Q: The target is phosphopantetheine adenylyltransferase from Bacteroidales, and the binder is a 65-residue minibinder.

Target sequence: MKRKALFPGSFDPFTAGHLNILRRALTMFDEIVIAVGVNQDKRGFFSMDQRMDIIRQAVRGMDGIEIIKYDNLTIDTCRELGIAHIIRGVRNMLDFENERAIADANRRLAPEIETIIIPTAQEFAHISSSAVRDILKHKGDTSLFLPEGVVLPDRDA

Starting binder: MTVEEFFEKVGLNLDDITGDDPDSEEWKEQFAAKLVANLDAMVEFLKLAAGNKKLRSFYYYQFIP

Predicted complex (target, then binder):
């Protein structure tokens, strides 16, 4: 019996912080489904295809990973896939407050689904997708914020 | 349904939200904070978001970053 968890996010883009959480989740689960949220009303910084490609680069050579798109609630996707665990990472207390509120609401609606909140390792605490996007807007170097070997696409595609 | 219409429906107070642009990041963050602070409102928000694209868009933007 393989243990599966969902790792949902916008991943715009996937960062070294996300990779840290993913690796730690794989110590608890045999398979992780990385689920990229589709926001039909707002264009992301990277397109859906670009975000998926960045994740594929980041997890190259790793086993037990599936990457999907989803456009419903996270708990609905969990139910469709038969997954009972959600993985979320937090960098600080503000992240934790948000993630706890969502996890509490999800549990009220889907009591069979449990959220596991993993604090990012301290050396990644300054890394976020928004920080990467801000660096890109100022034409800076993002390499220290991304998984090793990831090359970001041109976001105007 | 807009996020503002949702708040009016559930009776949440908007008087302390600052800024004059409901599409701004600052305004949206204040909205999200009100949901984070109120479990019953967050649960109702998720129920409605399942069938409402605008609420689901806000959900992804604010809560699935």
């Amino acid at each position: 019996m393989k243990r599966k968890a969902l790792f949902p996010g916008s991943f715009d883009p996937f960062t070294a912080g996300h990779l840290n959480i993913l690796r730690r989740a794989l110590t608890m689960f045999d398979e992780i489904v990385i689920a990229v949220g589709v926001n039909q009303d707002k264009r992301g910084f990277f397109s859906m295809d670009q975000r998926m490609d960045i994740i594929r680069q980041a997890v190259r050579g790793m086993d037990g990973i599936e990457i999907i798109k989803y456009d419903n609630l996270t708990i609905d996707t969990c139910r469709e896939l038969g997954i009972a665990h959600i993985i979320r990472g937090v960098r600080n207390m503000l992240d934790f407050e948000n993630e706890r509120a969502i996890a509490d609401a999800n549990r009220r609606l889907a009591p069979e689904i449990e959220t596991i909140i993993i604090p990012t390792a301290q050396e990644f605490a300054h890394i976020s997708s928004s920080a990467v996007r801000d660096i890109l807007k100022h034409k800076g170097d993002t390499s220290l914020f991304l998984p090793e070997g990831v090359v970001l696409p041109d976001r105007d595609a | 349904m807009t996020v503002e219409e949702f708040f009016e429906k559930v009776g949440l107070n908007l008087d302390d939200i600052t800024g004059d642009d409901p599409d701004s990041e600052e305004w949206k963050e204040q909205f999200a904070a009100k949901l984070v602070a109120n479990l019953d409102a967050m649960v109702e928000f998720l129920k409605l978001a399942a069938g409402n694209k605008k609420l689901r868009s806000f959900y992804y933007y604010q809560f699935i970053p």

How does the starting design sit?

A: All structures and binding outcomes here are computed predictions, not measurements. The binder's third helix lays Leu39, Met42, Val43 and Leu46 against a target helix around Ala105, while binder Asp40 forms a salt bridge with target Arg108. The fourth helix reaches the target loops around Asn39 and Asp71, and the binder's tail meets target Gly9 and Ser10. Each variant is compared with the parent, meaning the best design so far.

Q: What does Tyr60Phe do? This fourth-helix tyrosine touches target Val38, Asn39, Tyr70 and Asp71, and hydrogen-bonds to the backbone of target Asp71 and Asn72.

A: Predicted binding is improved, and the variant becomes the parent. Phe60 lies against target Gly37, Asn39, Tyr70 and Asp71, and binder Met42 gains contact with target Ile102. The hydrogen bonds are gone, so perhaps they do not repay the cost of burying a hydroxyl.

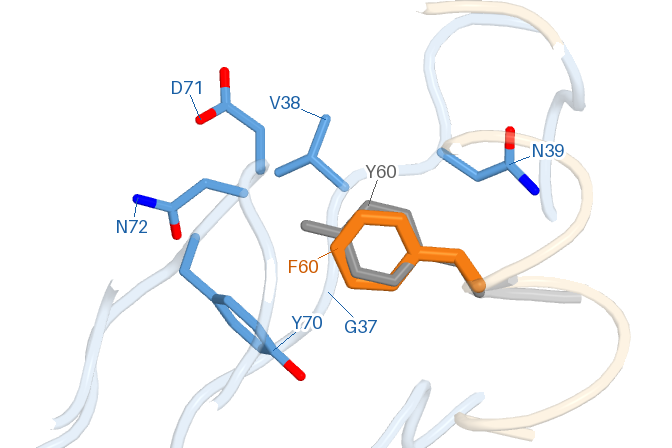
Tyr60Phe near target Gly37, Asn39, Tyr70 and Asp71, with the old side chain gray, the new one orange and target residues blue. In every panel, a dashed line is a polar contact in that particular model; the description keeps to bonds found in a majority of the models.

Q: And Lys47Ile + Arg56Leu? Lys47 rests on target Leu109, while Arg56 touches target Asn72 and hydrogen-bonds to the backbone of target Asp71.

A: The pair scores level with the parent, which stays. Ile47 and Leu56 preserve the packing, though the hydrogen bond is lost. Neither positive charge seems essential in this combination.

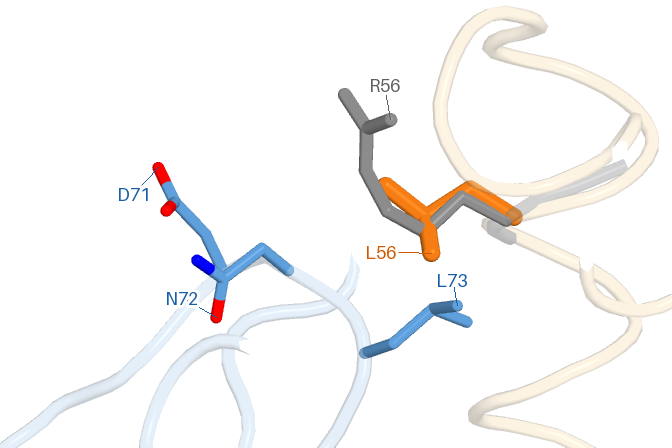
Arg56Leu beside target Asp71, Asn72 and Leu73.

Q: Binder Phe63, in the fourth helix, leans on target Ile102. How does Phe63Met fare?

A: It is expected to reduce affinity. Met63 still reaches target Ile102, but binder Met42 no longer does. A flexible chain may fill this hydrophobic space less well than a rigid ring.

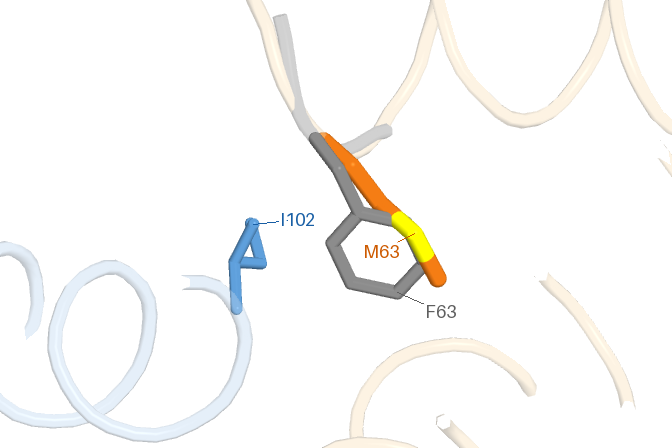
Phe63Met beside target Ile102.

Q: What about Gly51Lys, at a third-helix position with no lasting target contact?

A: Predicted binding is unchanged. The lysine finds no steady partner either, which probably explains the indifference.

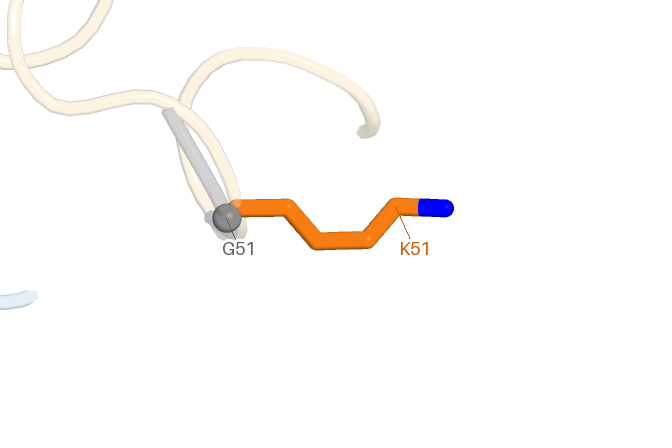
Gly51Lys, with no target residue close enough to draw.

Q: In the tail, Ile64 touches target Gly9 and shares a backbone hydrogen bond with target Ser10. What happens with Ile64Leu?

A: It scores below the parent. Leu64 keeps those contacts and adds target Pro8 and Arg88, but binder Tyr59 loses its bond to the backbone of target Thr74, and binder Met42 leaves target Ile102. Moving the side chain's branch point may gain local contact at the expense of fit elsewhere.

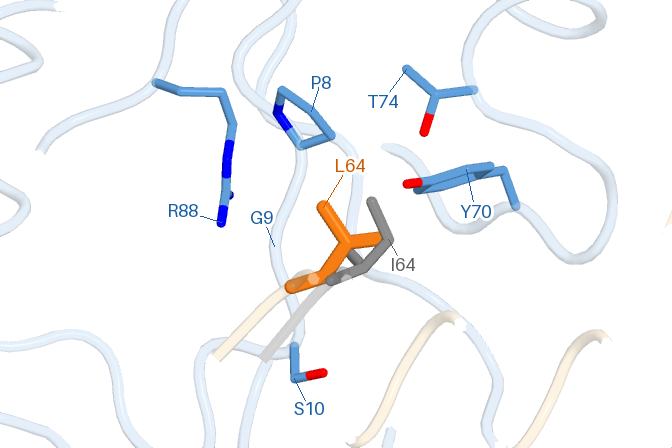
Ile64Leu among target Pro8, Gly9, Ser10 and Arg88.

Q: How about Val36His + Pro65Trp? Val36, in the second helix, sits against target Asn98 and Ala101. The terminal Pro65 only grazes target Gly9, Ser10 and Arg88.

A: Predicted binding is reduced. His36 adds a hydrogen bond to target Asn98, and Trp65 reaches target His18, Gly89, Arg91 and Thr120. However, the binder shifts, and its Arg56 and Ser57 lose contacts with the target loops. That displacement may be the cost, though neither substitution can be singled out.

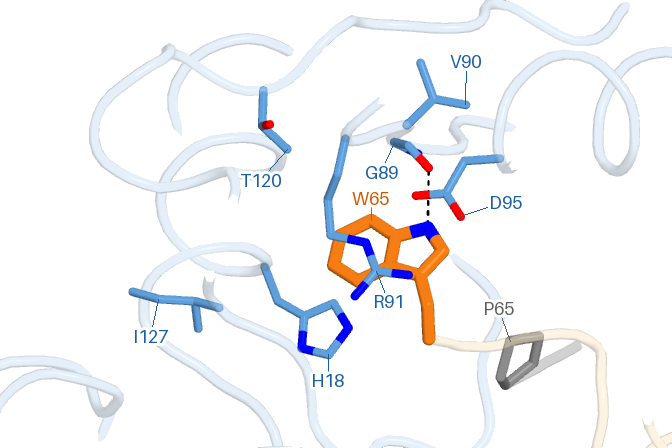
Pro65Trp near target His18, Gly89, Arg91 and Thr120, with the old binder overlaid on the new pose.

Q: Binder Leu46 meets target Leu73, Ala105 and Leu109. Does Leu46Phe alter anything?

A: No real change in affinity is expected. The ring trades target Leu73 for Ile102 and keeps the other partners, suggesting that this hydrophobic patch accepts more than one shape.

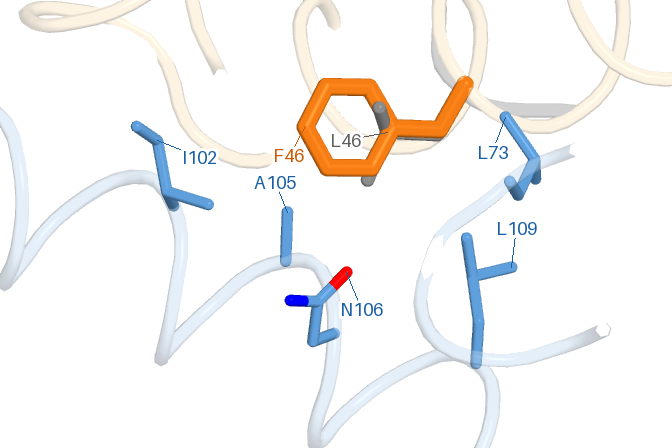
Leu46Phe among target Leu73, Ile102, Ala105 and Leu109.

Q: What of Tyr59Leu? This fourth-helix tyrosine lies on target Leu73 and hydrogen-bonds to both the side chain and backbone of target Thr74.

A: The variant scores below the parent. Leu59 merely brushes target Leu73 and Ile102, and binder Ser57 loses its backbone bond to target Asn39. Leucine has neither the reach nor the hydroxyl of tyrosine, and both may matter here.

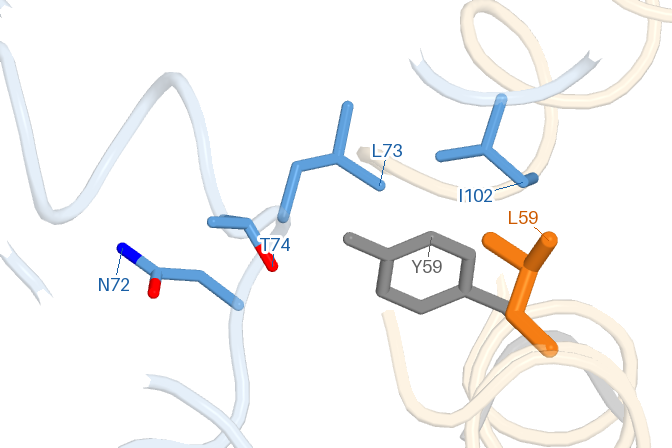
Tyr59Leu near target Leu73, Thr74 and Ile102.

Q: And Val36Ile + Met42Val? Val36 touches target Asn98 and Ala101, while Met42 spans target Ile102 and Ala105.

A: Predicted binding is sharply reduced. Ile36 adds target Glu97, but Val42 retains only target Ala105. Valine is shorter than methionine and less suited to a helix, so it could leave a gap, although the two substitutions' effects cannot be separated.

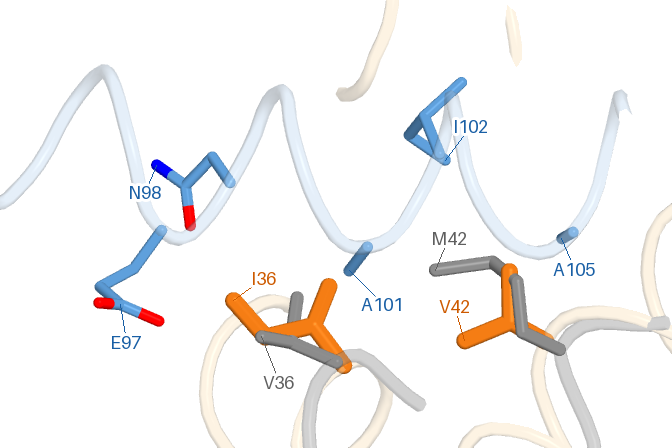
Val36Ile + Met42Val along target Glu97, Asn98, Ala101, Ile102 and Ala105.

Q: Gln62, in the binder's fourth helix, has no consistent target partner. What does Gln62Arg do?

A: It scores about the same as the parent. Arg62 hydrogen-bonds to target Asn98 while binder Val36 loses contact with that residue, so gain and loss may cancel.

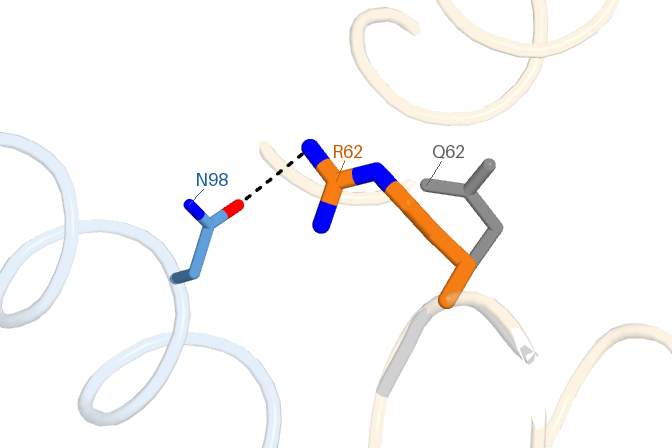
Gln62Arg beside target Asn98.

Q: Lys34, in the binder's second helix, also lacks a consistent partner. What does Lys34Leu do?

A: It is expected to enhance affinity, and it joins Tyr60Phe in the parent. Leu34 makes no steady target contact either, so the interface does not explain the gain. Leucine might stabilize the binder's own fold.

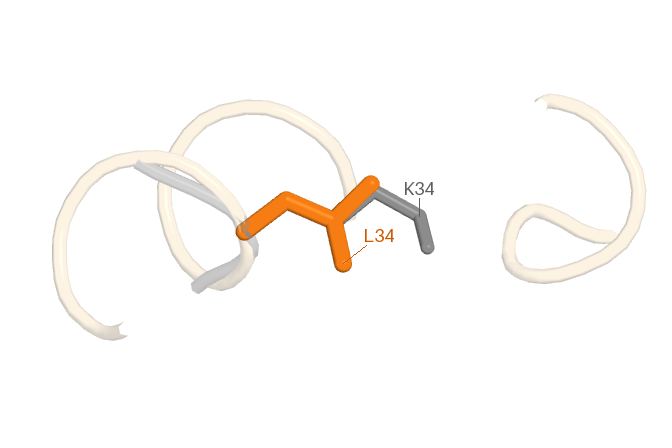
Lys34Leu, with no target residue near enough to show.

Q: In this parent, Val36 touches target Glu97, Asn98 and Ala101. How does Val36Tyr compare?

A: Predicted binding is essentially unchanged. Tyr36 settles against target Asn98 and Ile102, while binder Met42 loses the latter. One set of contacts seems simply to replace another.

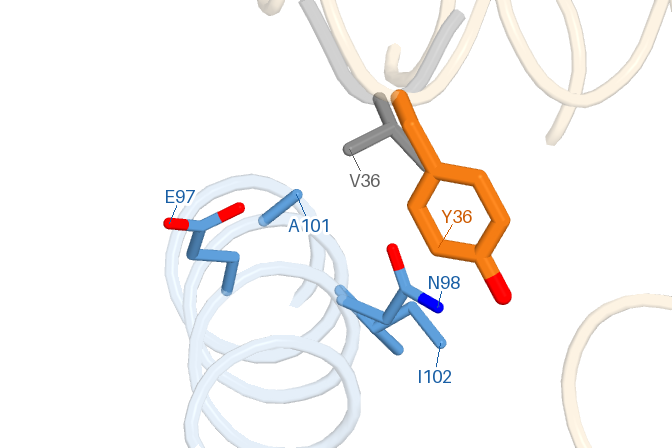
Val36Tyr near target Glu97, Asn98, Ala101 and Ile102.

Q: What about Leu46Tyr + Arg56Gln? Leu46 sits on target Leu73, Ala105 and Leu109, and Arg56 engages target Asp71 and Asn72.

A: Together they are expected to reduce affinity. Tyr46 keeps the leucine's partners, whereas Gln56 only skims target Asp71, giving up both the hydrogen bond and the packing. The contacts point toward position 56, but this pair alone cannot settle it.

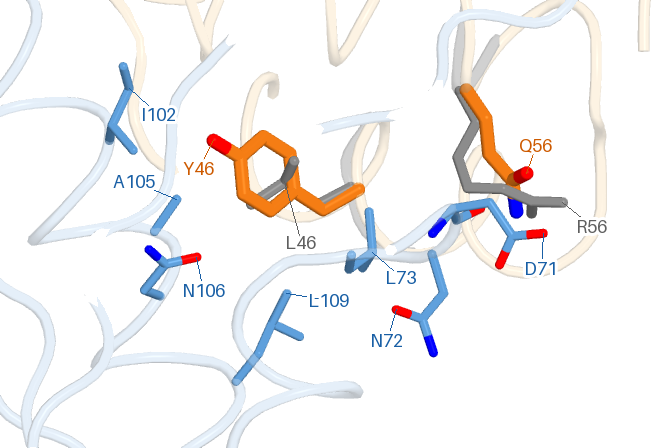
Leu46Tyr + Arg56Gln with target Asp71, Asn72, Leu73, Ala105 and Leu109.

Q: And Leu46Tyr alone, on that same hydrophobic patch?

A: That variant scores level with the parent. Tyr46 again touches target Leu73, Ala105 and Leu109, which implicates Arg56Gln in the pair's decline. Since the tolerated Leu56 keeps contact with target Asn72, losing that packing may matter more than losing the hydrogen bond.

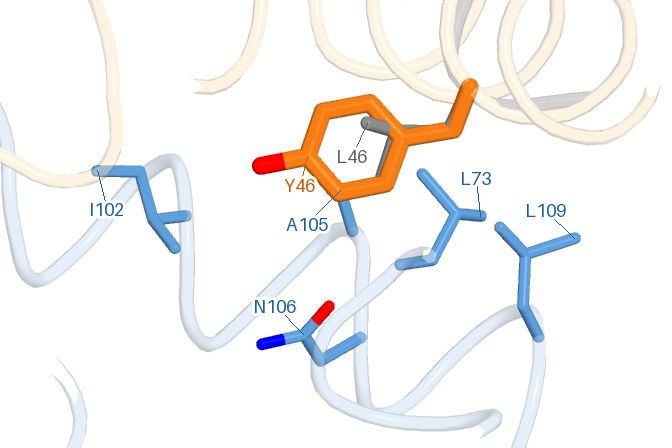
Leu46Tyr among target Leu73, Ala105 and Leu109.

Q: How does Phe6Leu + Tyr61Asp fare? Phe6, in the first helix, has no steady target contact, and Tyr61, in the fourth, rests against target Lys42.

A: Predicted binding is improved, and both substitutions pass into the parent. Asp61 keeps the contact with target Lys42 and adds a salt bridge, while binder Glu25 loses its own bridge to that lysine. Leu6 stays off the interface. The new charge pair is a plausible cause, but neither substitution is tested alone.

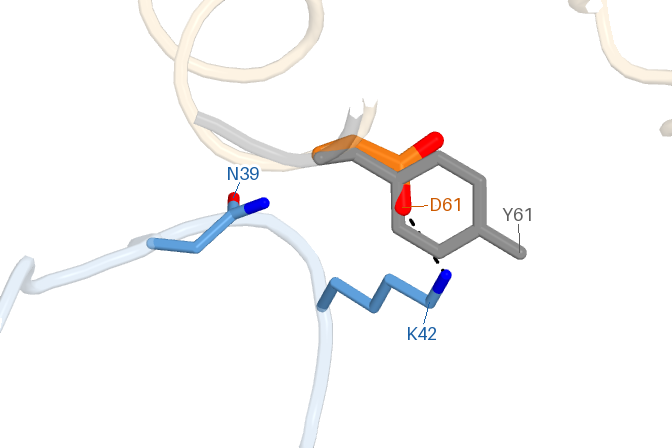
Tyr61Asp beside target Asn39 and Lys42.

Q: What happens with Lys53Ser? This fourth-helix lysine has no regular contact with the target.

A: Expected affinity stays about the same. Ser53 comes just within reach of target Asp41, probably too lightly to matter.

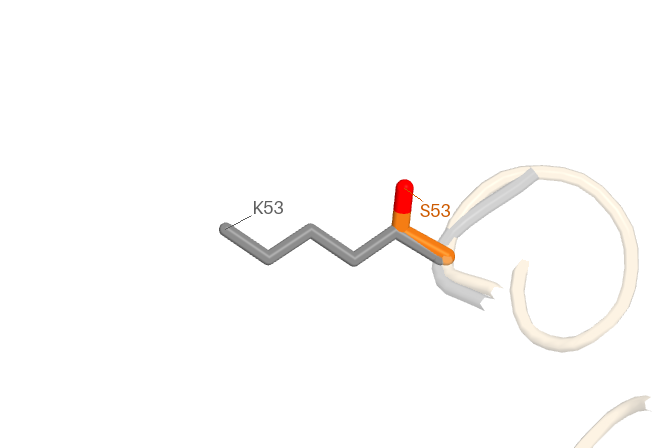
Lys53Ser, with no target residue drawn.

Q: How does Leu46Tyr behave in the current parent, where the leucine still meets target Leu73, Ala105 and Leu109?

A: Again predicted binding is unchanged, so leucine stays. Tyr46 loses target Leu73, while binder Met42 picks up target Ala101 and Ile102. The neighboring methionine may compensate as the packing adjusts.

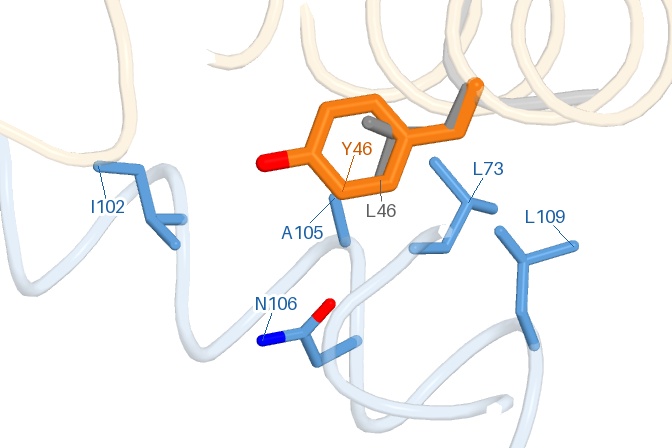
Leu46Tyr near target Leu73, Ile102, Ala105 and Leu109.

Q: And Leu39Trp + Phe60Trp? Leu39 lies against target Asp104, Ala105 and Arg108, and Phe60 against target Gly37, Asn39, Tyr70 and Asp71.

A: This variant scores far below the parent. Trp39 moves onto target Arg100, Ala101 and Asp104, while Trp60 keeps the phenylalanine's partners. Binder Ala50 loses target Leu73, and binder Tyr59 loses its bond to the backbone of target Thr74. Either bulky ring, or both, may keep the helices from seating properly.

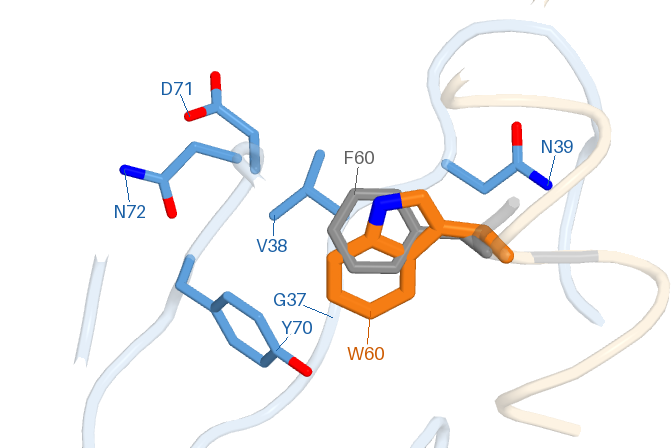
Phe60Trp among target Gly37, Asn39, Tyr70 and Asp71.

Q: What does Arg56Tyr do, given that the arginine bonds to the backbone of target Asp71 and touches target Asn72?

A: It is expected to reduce affinity. Tyr56 touches target Asn72 and bonds to its backbone, but binder Tyr59 loses its hydrogen bonds to target Thr74, and binder Ser57 loses its backbone bond to target Asn39. Packing at position 56 apparently helps only if these neighbors stay in place.

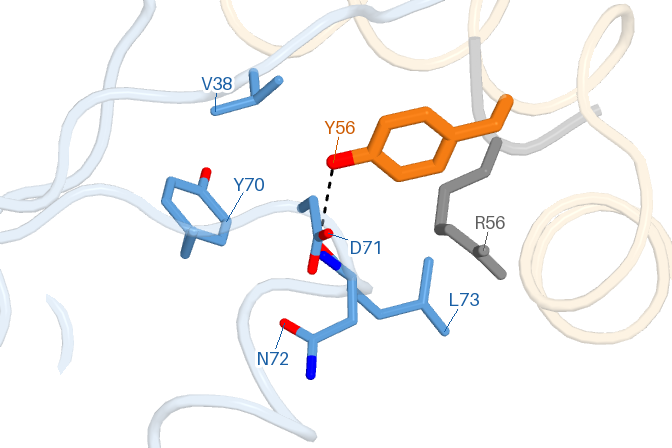
Arg56Tyr beside target Asp71, Asn72 and Leu73.

Q: Which design ranks highest overall?

A: The one carrying Phe6Leu + Lys34Leu + Tyr60Phe + Tyr61Asp. It scores far above the start, and its interface is predicted with confidence.

Its sequence: MTVEELFEKVGLNLDDITGDDPDSEEWKEQFAALLVANLDAMVEFLKLAAGNKKLRSFYFDQFIP

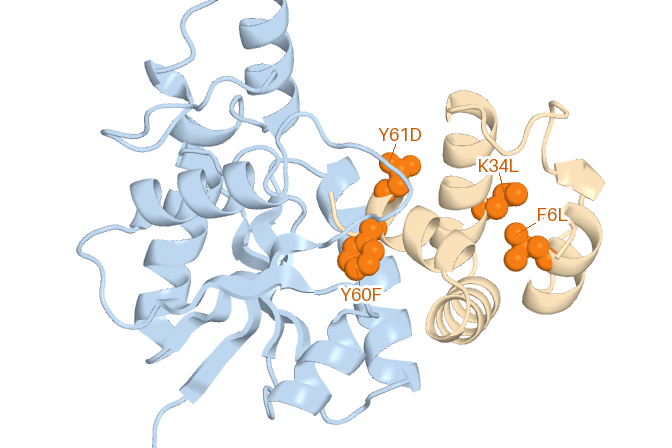
The whole final complex, with the target pale blue, the binder pale orange and side chains that differ from the start as orange spheres.

Q: What does this target want from a binder?

A: The predictions favor a hydrophobic face against the target helix around Ala105 and Leu109, supplied by binder Leu39, Met42, Val43 and Leu46, with binder Asp40 pairing with target Arg108. Binder position 46 also accepts phenylalanine or tyrosine, without predicted gain.

In the binder's fourth helix, they favor tyrosine at 59 to hydrogen-bond with target Thr74, phenylalanine over tyrosine at 60, and phenylalanine over methionine at 63. Position 56 appears to need a side chain that touches target Asn72 without disturbing binder Ser57 and Tyr59. Aspartate at 61, facing target Lys42, is favored together with leucine at 6. Elsewhere in the binder, isoleucine suits 64, and leucine at 34 helps without steady target contact.

They disfavor paired tryptophans at 39 and 60, Val36Ile + Met42Val, and the pose-shifting Val36His + Pro65Trp. Extra contacts tend not to improve predicted binding when they cost the existing hydrogen bonds to target Asn39 and Thr74.